Client: Which surface does this nanobody cover on its target, a DUF2513 domain-containing protein?

Target: MVFQPNEDYNKMVMLYIRDNLTYRSSGKPIIIKPRHIWSCNKNCDYLLICLTVEYLCIKGLLIRQRNDVSPKATNIIGISEIGFEYIDLIENSSIWDKVKTGFSVDKFLSFINTGLSIAEIITKLSL

Starting binder: QVQLQESGGGLVQAGGSLRLSCAKSGRTLSGYPMGWFRQAPGKEREFVAAINYRGTITNYADSVKGRFTILRDKGMNTAYLQMNSLEPEDTAVYYCAAGGGSASGGSYFEFWGQGTQVTVSS

Structure prediction before any mutation:
Amino acid sequence: MVFQPNEDYNKMVMLYIRDNLTYRSSGKPIIIKPRHIWSCNKNCDYLLICLTVEYLCIKGLLIRQRNDVSPKATNIIGISEIGFEYIDLIENSSIWDKVKTGFSVDKFLSFINTGLSIAEIITKLSL
Amino acid sequence: QVQLQESGGGLVQAGGSLRLSCAKSGRTLSGYPMGWFRQAPGKEREFVAAINYRGTITNYADSVKGRFTILRDKGMNTAYLQMNSLEPEDTAVYYCAAGGGSASGGSYFEFWGQGTQVTVSS
């Protein structure tokens, strides 16, 4: 099966995890699983959520507990600094309205990997 | 880089109240989960409270449940710890923390303030 990234799923997954990331009363991080994301988004395709989570982990936006697990078994423990920068971009409504057509995680990462700031990325995406 | 600044510590009598504040600044505007930890002399740092980005999910250590409340501004840059019914056992240096996690899966709270002293006299 060849997974094709879906930008609506990328956004939904990243925002869900950002909103639900916290610590247990023991002080250990909450573990978020694809089933938990799907339970709050039952209209979405569960397998596509699992594959999206794996994709975002591989691309370095999400932090998982283990790298050698199947997509359904992924344990999400955090968001990387690059992942938070992605969220900043997609949640700035004035910027998002200008760039959302043609936007992708891969395009965002190509600019980040050259060392550009968010402001510089916005400029590049607006061309 | 994320930077954290605590304020509001001080001396208070048992049964009293105190509010700690933690201001987050740094490169990203996105809200990290934020929390409070404390360390009494000769003891290990212990978890006190945490709050998610939206302020809708809170977690507390059992020792402070019902007495402490964690809050954050809708602007995402400031967290508060309201401490009521303070006891001498609450005396500690209180640290603000903000998390993003590490690639290795270590501590969720990567960024720490310098701490503020809370002293509860009997």

Consultant: It covers the target's Leu21 to Ser25 loop, the helix before it, strand residues around Ile79, and an acidic helix bearing Phe84. Numbering is sequential along each chain, without an antibody scheme. All structures and outcomes here are computed predictions about the interface, not measurements.

Client: What does Ala50Leu + Tyr53Leu do in the binder's CDR2? Ala50 rests against target Tyr23, and Tyr53 against Arg18.

Consultant: Predicted affinity is much lower, and no reliable pose emerges. Leucine at 50 may crowd target Tyr23, though either mutation could be responsible.

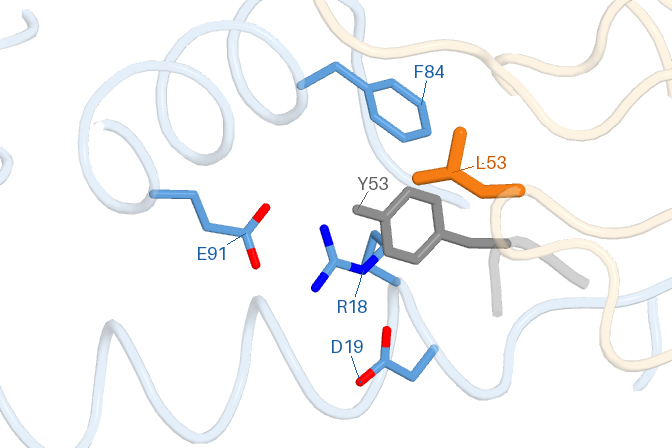
Tyr53Leu near target Arg18 and Asp19, with the old side chain gray, the new orange and the target blue. Only one of the repeated predictions is pictured each time, with dashes for its possible hydrogen bonds; the text follows the consensus of the predictions, so the two can differ.

Client: And Leu29Tyr + Gly100Ser? The old residues make backbone hydrogen bonds to target Asp88 and Ile79, respectively.

Consultant: Predicted affinity is about level, so the parent stays. Both bonds disappear, but Tyr29 lies along target Glu81, Phe84 and Glu85, hydrogen-bonding to the last, which may compensate.

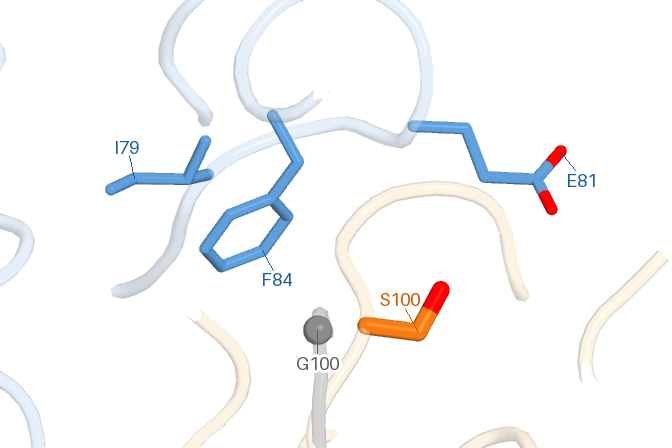
Gly100Ser near target Ile79, Glu81 and Phe84.

Client: Binder Ser30 grazes target Asp88, while Asn59 hydrogen-bonds to target Thr22 and the Tyr23 backbone. What about Ser30Leu + Asn59Phe?

Consultant: By the model, this candidate is less likely to bind. Its placement is uncertain, but phenylalanine cannot supply asparagine's hydrogen bonds, a plausible cost.

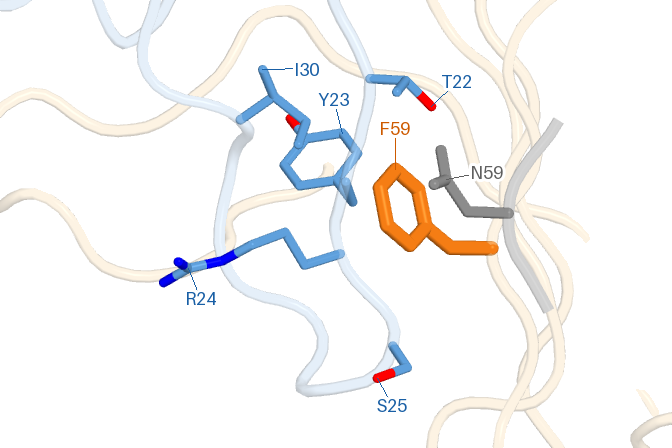
Asn59Phe near target Thr22, Tyr23 and Arg24.

Client: How does Arg27Tyr + Pro33Met fare? In CDR1, Arg27 forms a salt bridge with target Glu85, and Pro33 meets Leu21.

Consultant: Predicted affinity falls, with no dependable pose. Losing the charge pair or fitting a long methionine against the target loop could explain it.

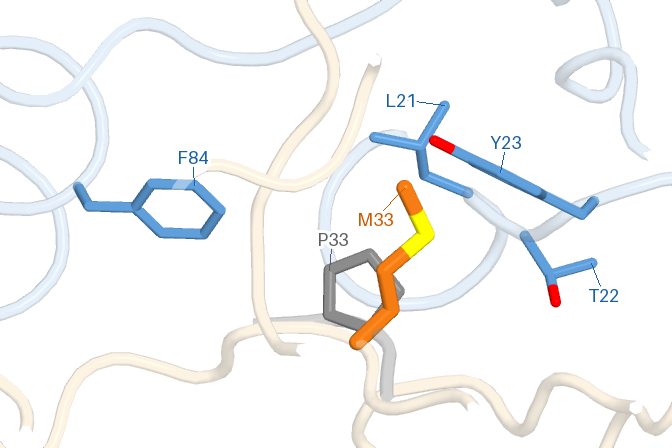
Pro33Met near target Leu21, Thr22 and Tyr23.

Client: What of Tyr32Leu + Ser102Arg? Tyr32 leans on target Phe84, and Ser102 skims Ile63.

Consultant: Modelled affinity is essentially unchanged, and the parent stays. Leu32 keeps the Phe84 contact, which binder Leu29 joins, while Arg102 only skims Ile63. Position 32 apparently needs no ring.

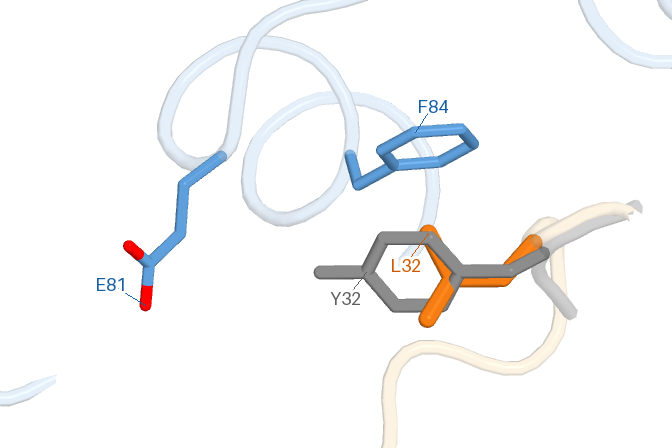
Tyr32Leu near target Glu81 and Phe84.

Client: In CDR3, Gly99 and Gly105 lightly touch target Phe84 and Ile77. What happens with Gly99Gln + Gly105Asp?

Consultant: The model finds binding less likely and settles on no clear pose. One or both glycines may provide clearance or flexibility that the loop needs.

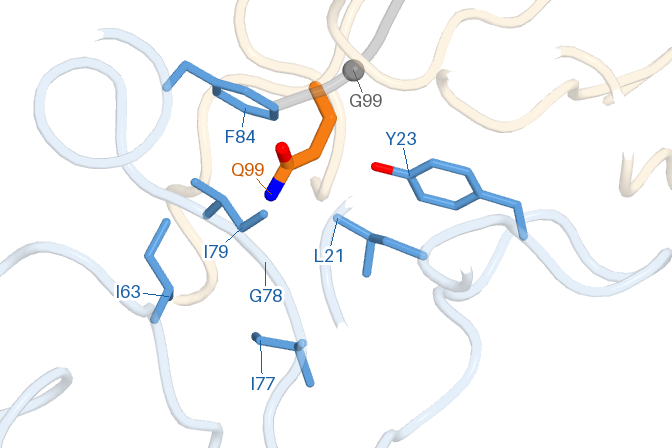
Gly99Gln near target Leu21, Ile79 and Phe84.

Client: And Ala103Arg + Tyr108Phe? Ala103 brushes target Ile63. Tyr108 contacts target Leu21, Tyr23, Pro29, Ile77 and Gly78, with a backbone hydrogen bond to Tyr23.

Consultant: Predicted affinity is higher, and this becomes the parent. Arg103 rests against Ile63, while Phe108 sits on target Leu21, Thr22 and Tyr23 without that bond. Arginine's reach or the less polar ring may help, but their effects cannot be separated.

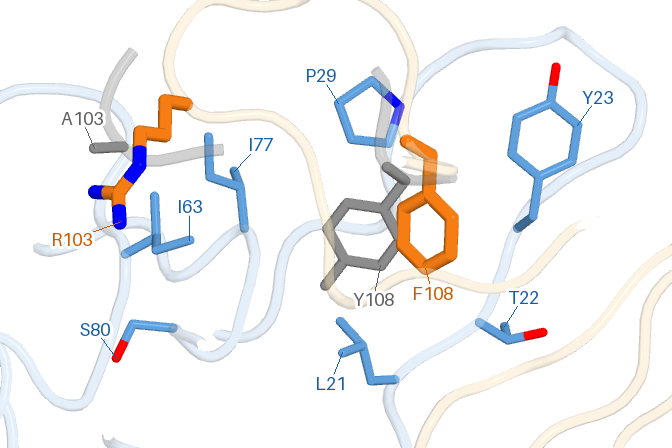
Tyr108Phe and Ala103Arg near target Leu21, Tyr23 and Ile63.

Client: What about Pro33Trp + Phe108Val, where both old residues touch target Leu21?

Consultant: This candidate is far less likely to bind, by the model, and has no trustworthy pose. Tryptophan may be too bulky, and valine too short to replace the ring.

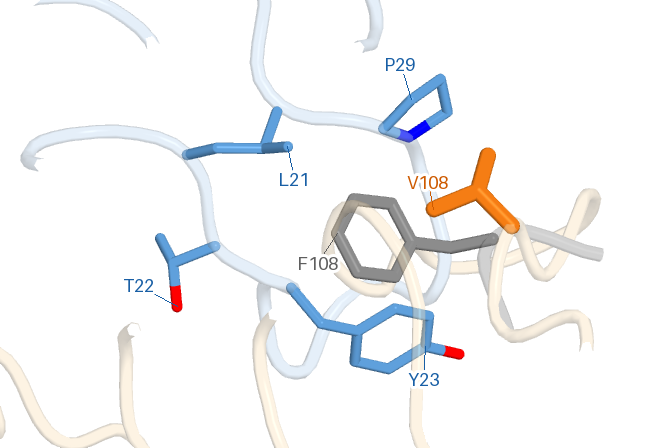
Phe108Val, laid onto the parent's pose, near target Leu21, Thr22 and Tyr23.

Client: Binder Arg54 pairs with target Asp19 but sits near the positive Arg18, and Asn59 bonds to the target's Tyr23 backbone. How does Arg54Glu + Asn59Ile do?

Consultant: It has lower predicted affinity. Glu54 now faces Asp19 with a like charge, and Ile59 trades the hydrogen bond for contact with target Arg24 and Ser25. Either exchange could hurt.

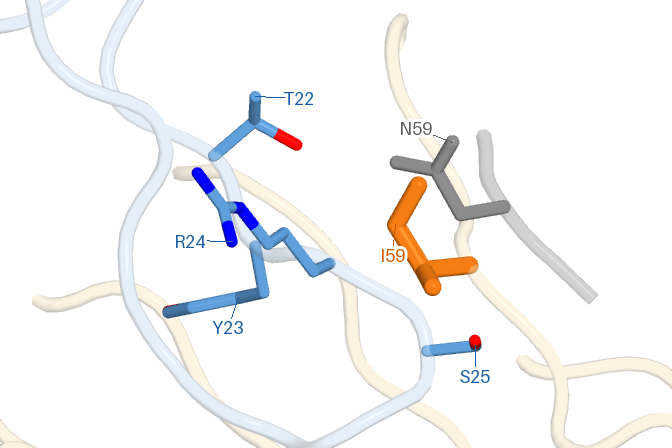
Asn59Ile near target Thr22 through Ser25.

Client: And Pro33Val + Ser102Thr? Pro33 meets target Leu21, while Ser102 grazes Ile63 and Ile77.

Consultant: Predicted affinity rises, making this the parent. Val33 keeps Leu21, and Thr102 stays peripheral. Binder Leu29 gains contact with target Glu81, Phe84 and Glu85, while Arg27 and Arg103 lose some packing. CDR1 may settle better, though the mutated residues' own contacts explain little.

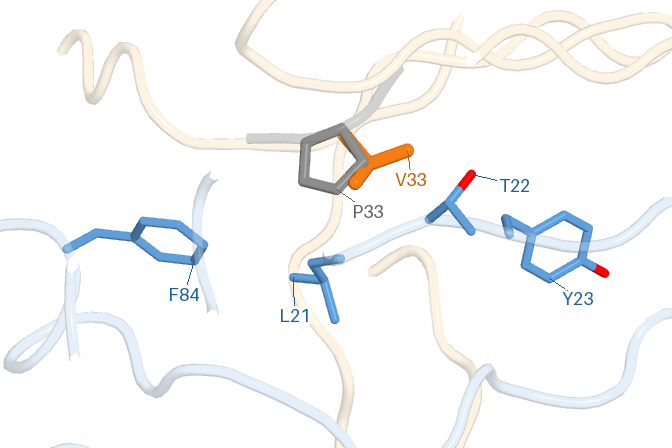
Pro33Val near target Leu21, Thr22 and Tyr23.

Client: What does Val33Met + Tyr53Trp do? These positions contact target Leu21 and Arg18.

Consultant: Predicted affinity drops sharply, and the pose is unresolved. Both side chains grow, so crowding is plausible, as with the earlier large residues at 33.

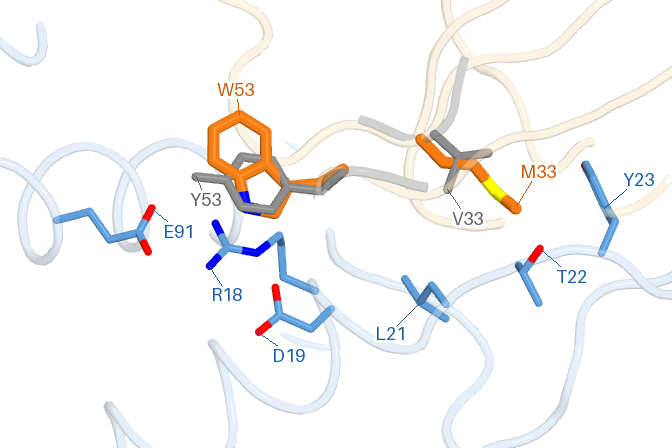
Val33Met and Tyr53Trp near target Arg18, Asp19 and Leu21.

Client: How about Gly31Ser + Asn59Lys? Gly31 skims target Arg18, Phe84 and Asp88, and Asn59 hydrogen-bonds to Thr22 and Tyr23.

Consultant: The model makes binding much less likely. Ser31 gains a hydrogen bond to Arg18 and contact with Phe84, but Lys59 hardly reaches the loop, and binder Ser30 loses a bond to Asp88. The lost bonds probably outweigh the gains.

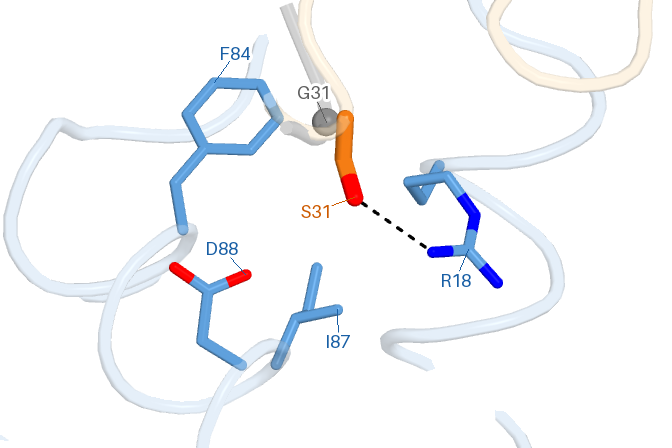
Gly31Ser near target Arg18, Phe84 and Asp88.

Client: And Tyr32Leu + Phe111Tyr? Tyr32 lies against target Phe84, while Phe111 has no consistent target partner.

Consultant: Predicted affinity is higher, and both mutations carry forward. Leu32 keeps Phe84, Tyr111 hydrogen-bonds to target Glu81, and binder Arg27 regains packing against Glu85. Since Tyr32Leu appeared in a neutral pair earlier, the new hydroxyl is a plausible contributor, though it is never tested alone.

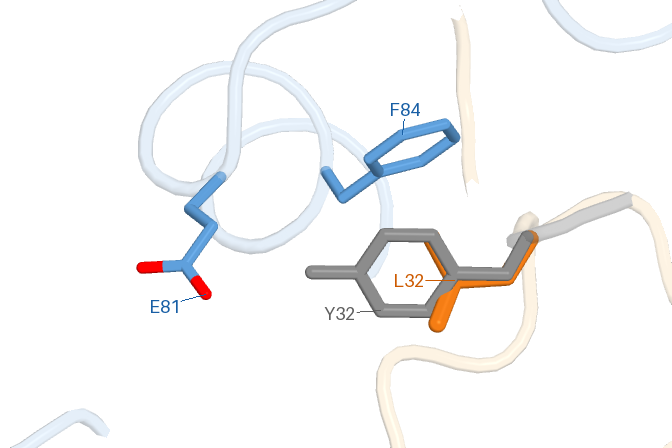
Tyr32Leu beside target Glu81 and Phe84.

Client: Binder Arg27 now forms salt bridges with target Glu81 and Glu85, and Tyr111 bonds to Glu81. What about Arg27Asn + Tyr111Asn?

Consultant: Expected affinity is far lower. Neither asparagine holds a target contact, probably because both are too short and neither offers a positive charge.

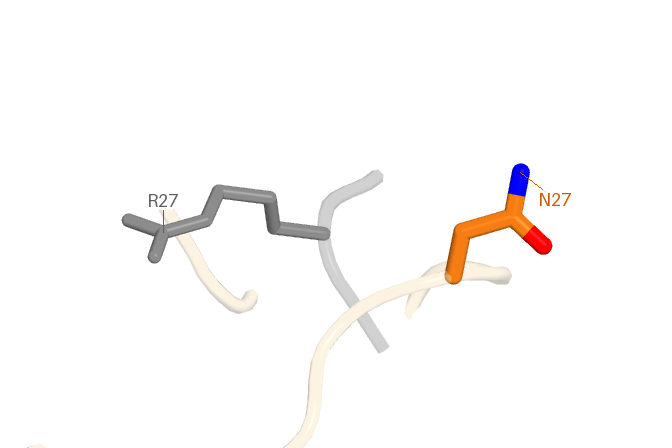
Arg27Asn, with the parent laid onto the new pose and no target residue close enough to draw.

Client: What happens with Phe108Lys + Phe109Leu? Both rings touch target Tyr23, and Phe108 also meets Leu21 and Thr22.

Consultant: Binding becomes far less likely, by the model. Neither new residue keeps steady contact, and the pose shifts. The rings probably anchor CDR3 on this largely nonpolar patch, which would suit lysine poorly.

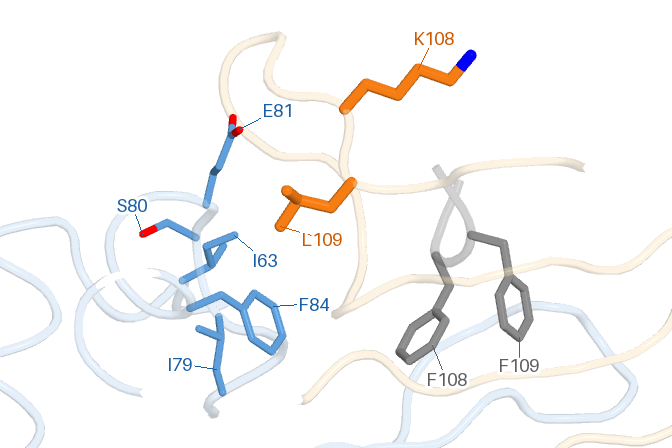
Phe108Lys and Phe109Leu, with the parent laid onto the new pose, near target Ile79, Glu81 and Phe84.

Client: Which design comes out best?

Consultant: The one carrying Tyr32Leu + Pro33Val + Ser102Thr + Ala103Arg + Tyr108Phe + Phe111Tyr. Its predicted affinity is far higher than the starting binder's, and its interface is modelled with confidence.

Final binder: QVQLQESGGGLVQAGGSLRLSCAKSGRTLSGLVMGWFRQAPGKEREFVAAINYRGTITNYADSVKGRFTILRDKGMNTAYLQMNSLEPEDTAVYYCAAGGGTRSGGSFFEYWGQGTQVTVSS

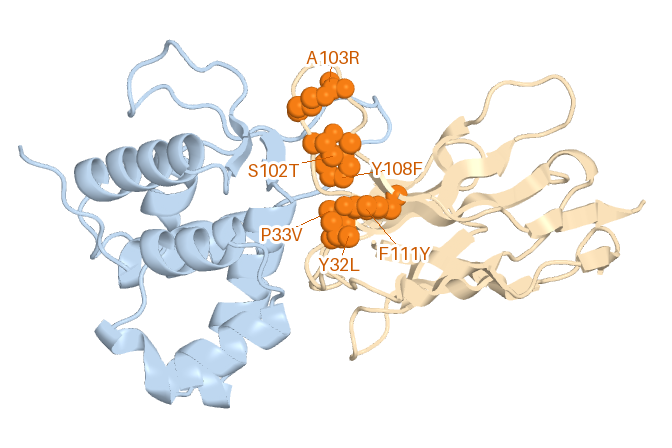
The final complex, with the target pale blue, the binder pale orange and the changed side chains as orange spheres.

Client: So what does this target want from a binder?

Consultant: Around the target's Leu21 to Tyr23, the predictions favor aromatic rings at binder positions 108 and 109, a compact nonpolar residue at 33, and hydrogen-bonding asparagine at 59. Along the acidic helix, they favor binder Arg27 and Tyr111 facing the glutamates, with leucines at 29 and 32 against target Phe84. They also support keeping binder Tyr53 against Arg18 and Arg54 paired with Asp19.

They disfavor bulk at 33, replacing Asn59, a negative charge at 54, and short neutral residues at 27 and 111. Enlarging binder Ala50, Gly99 or Gly105 also looks risky. Because every candidate pairs two mutations, each single-position preference remains an inference.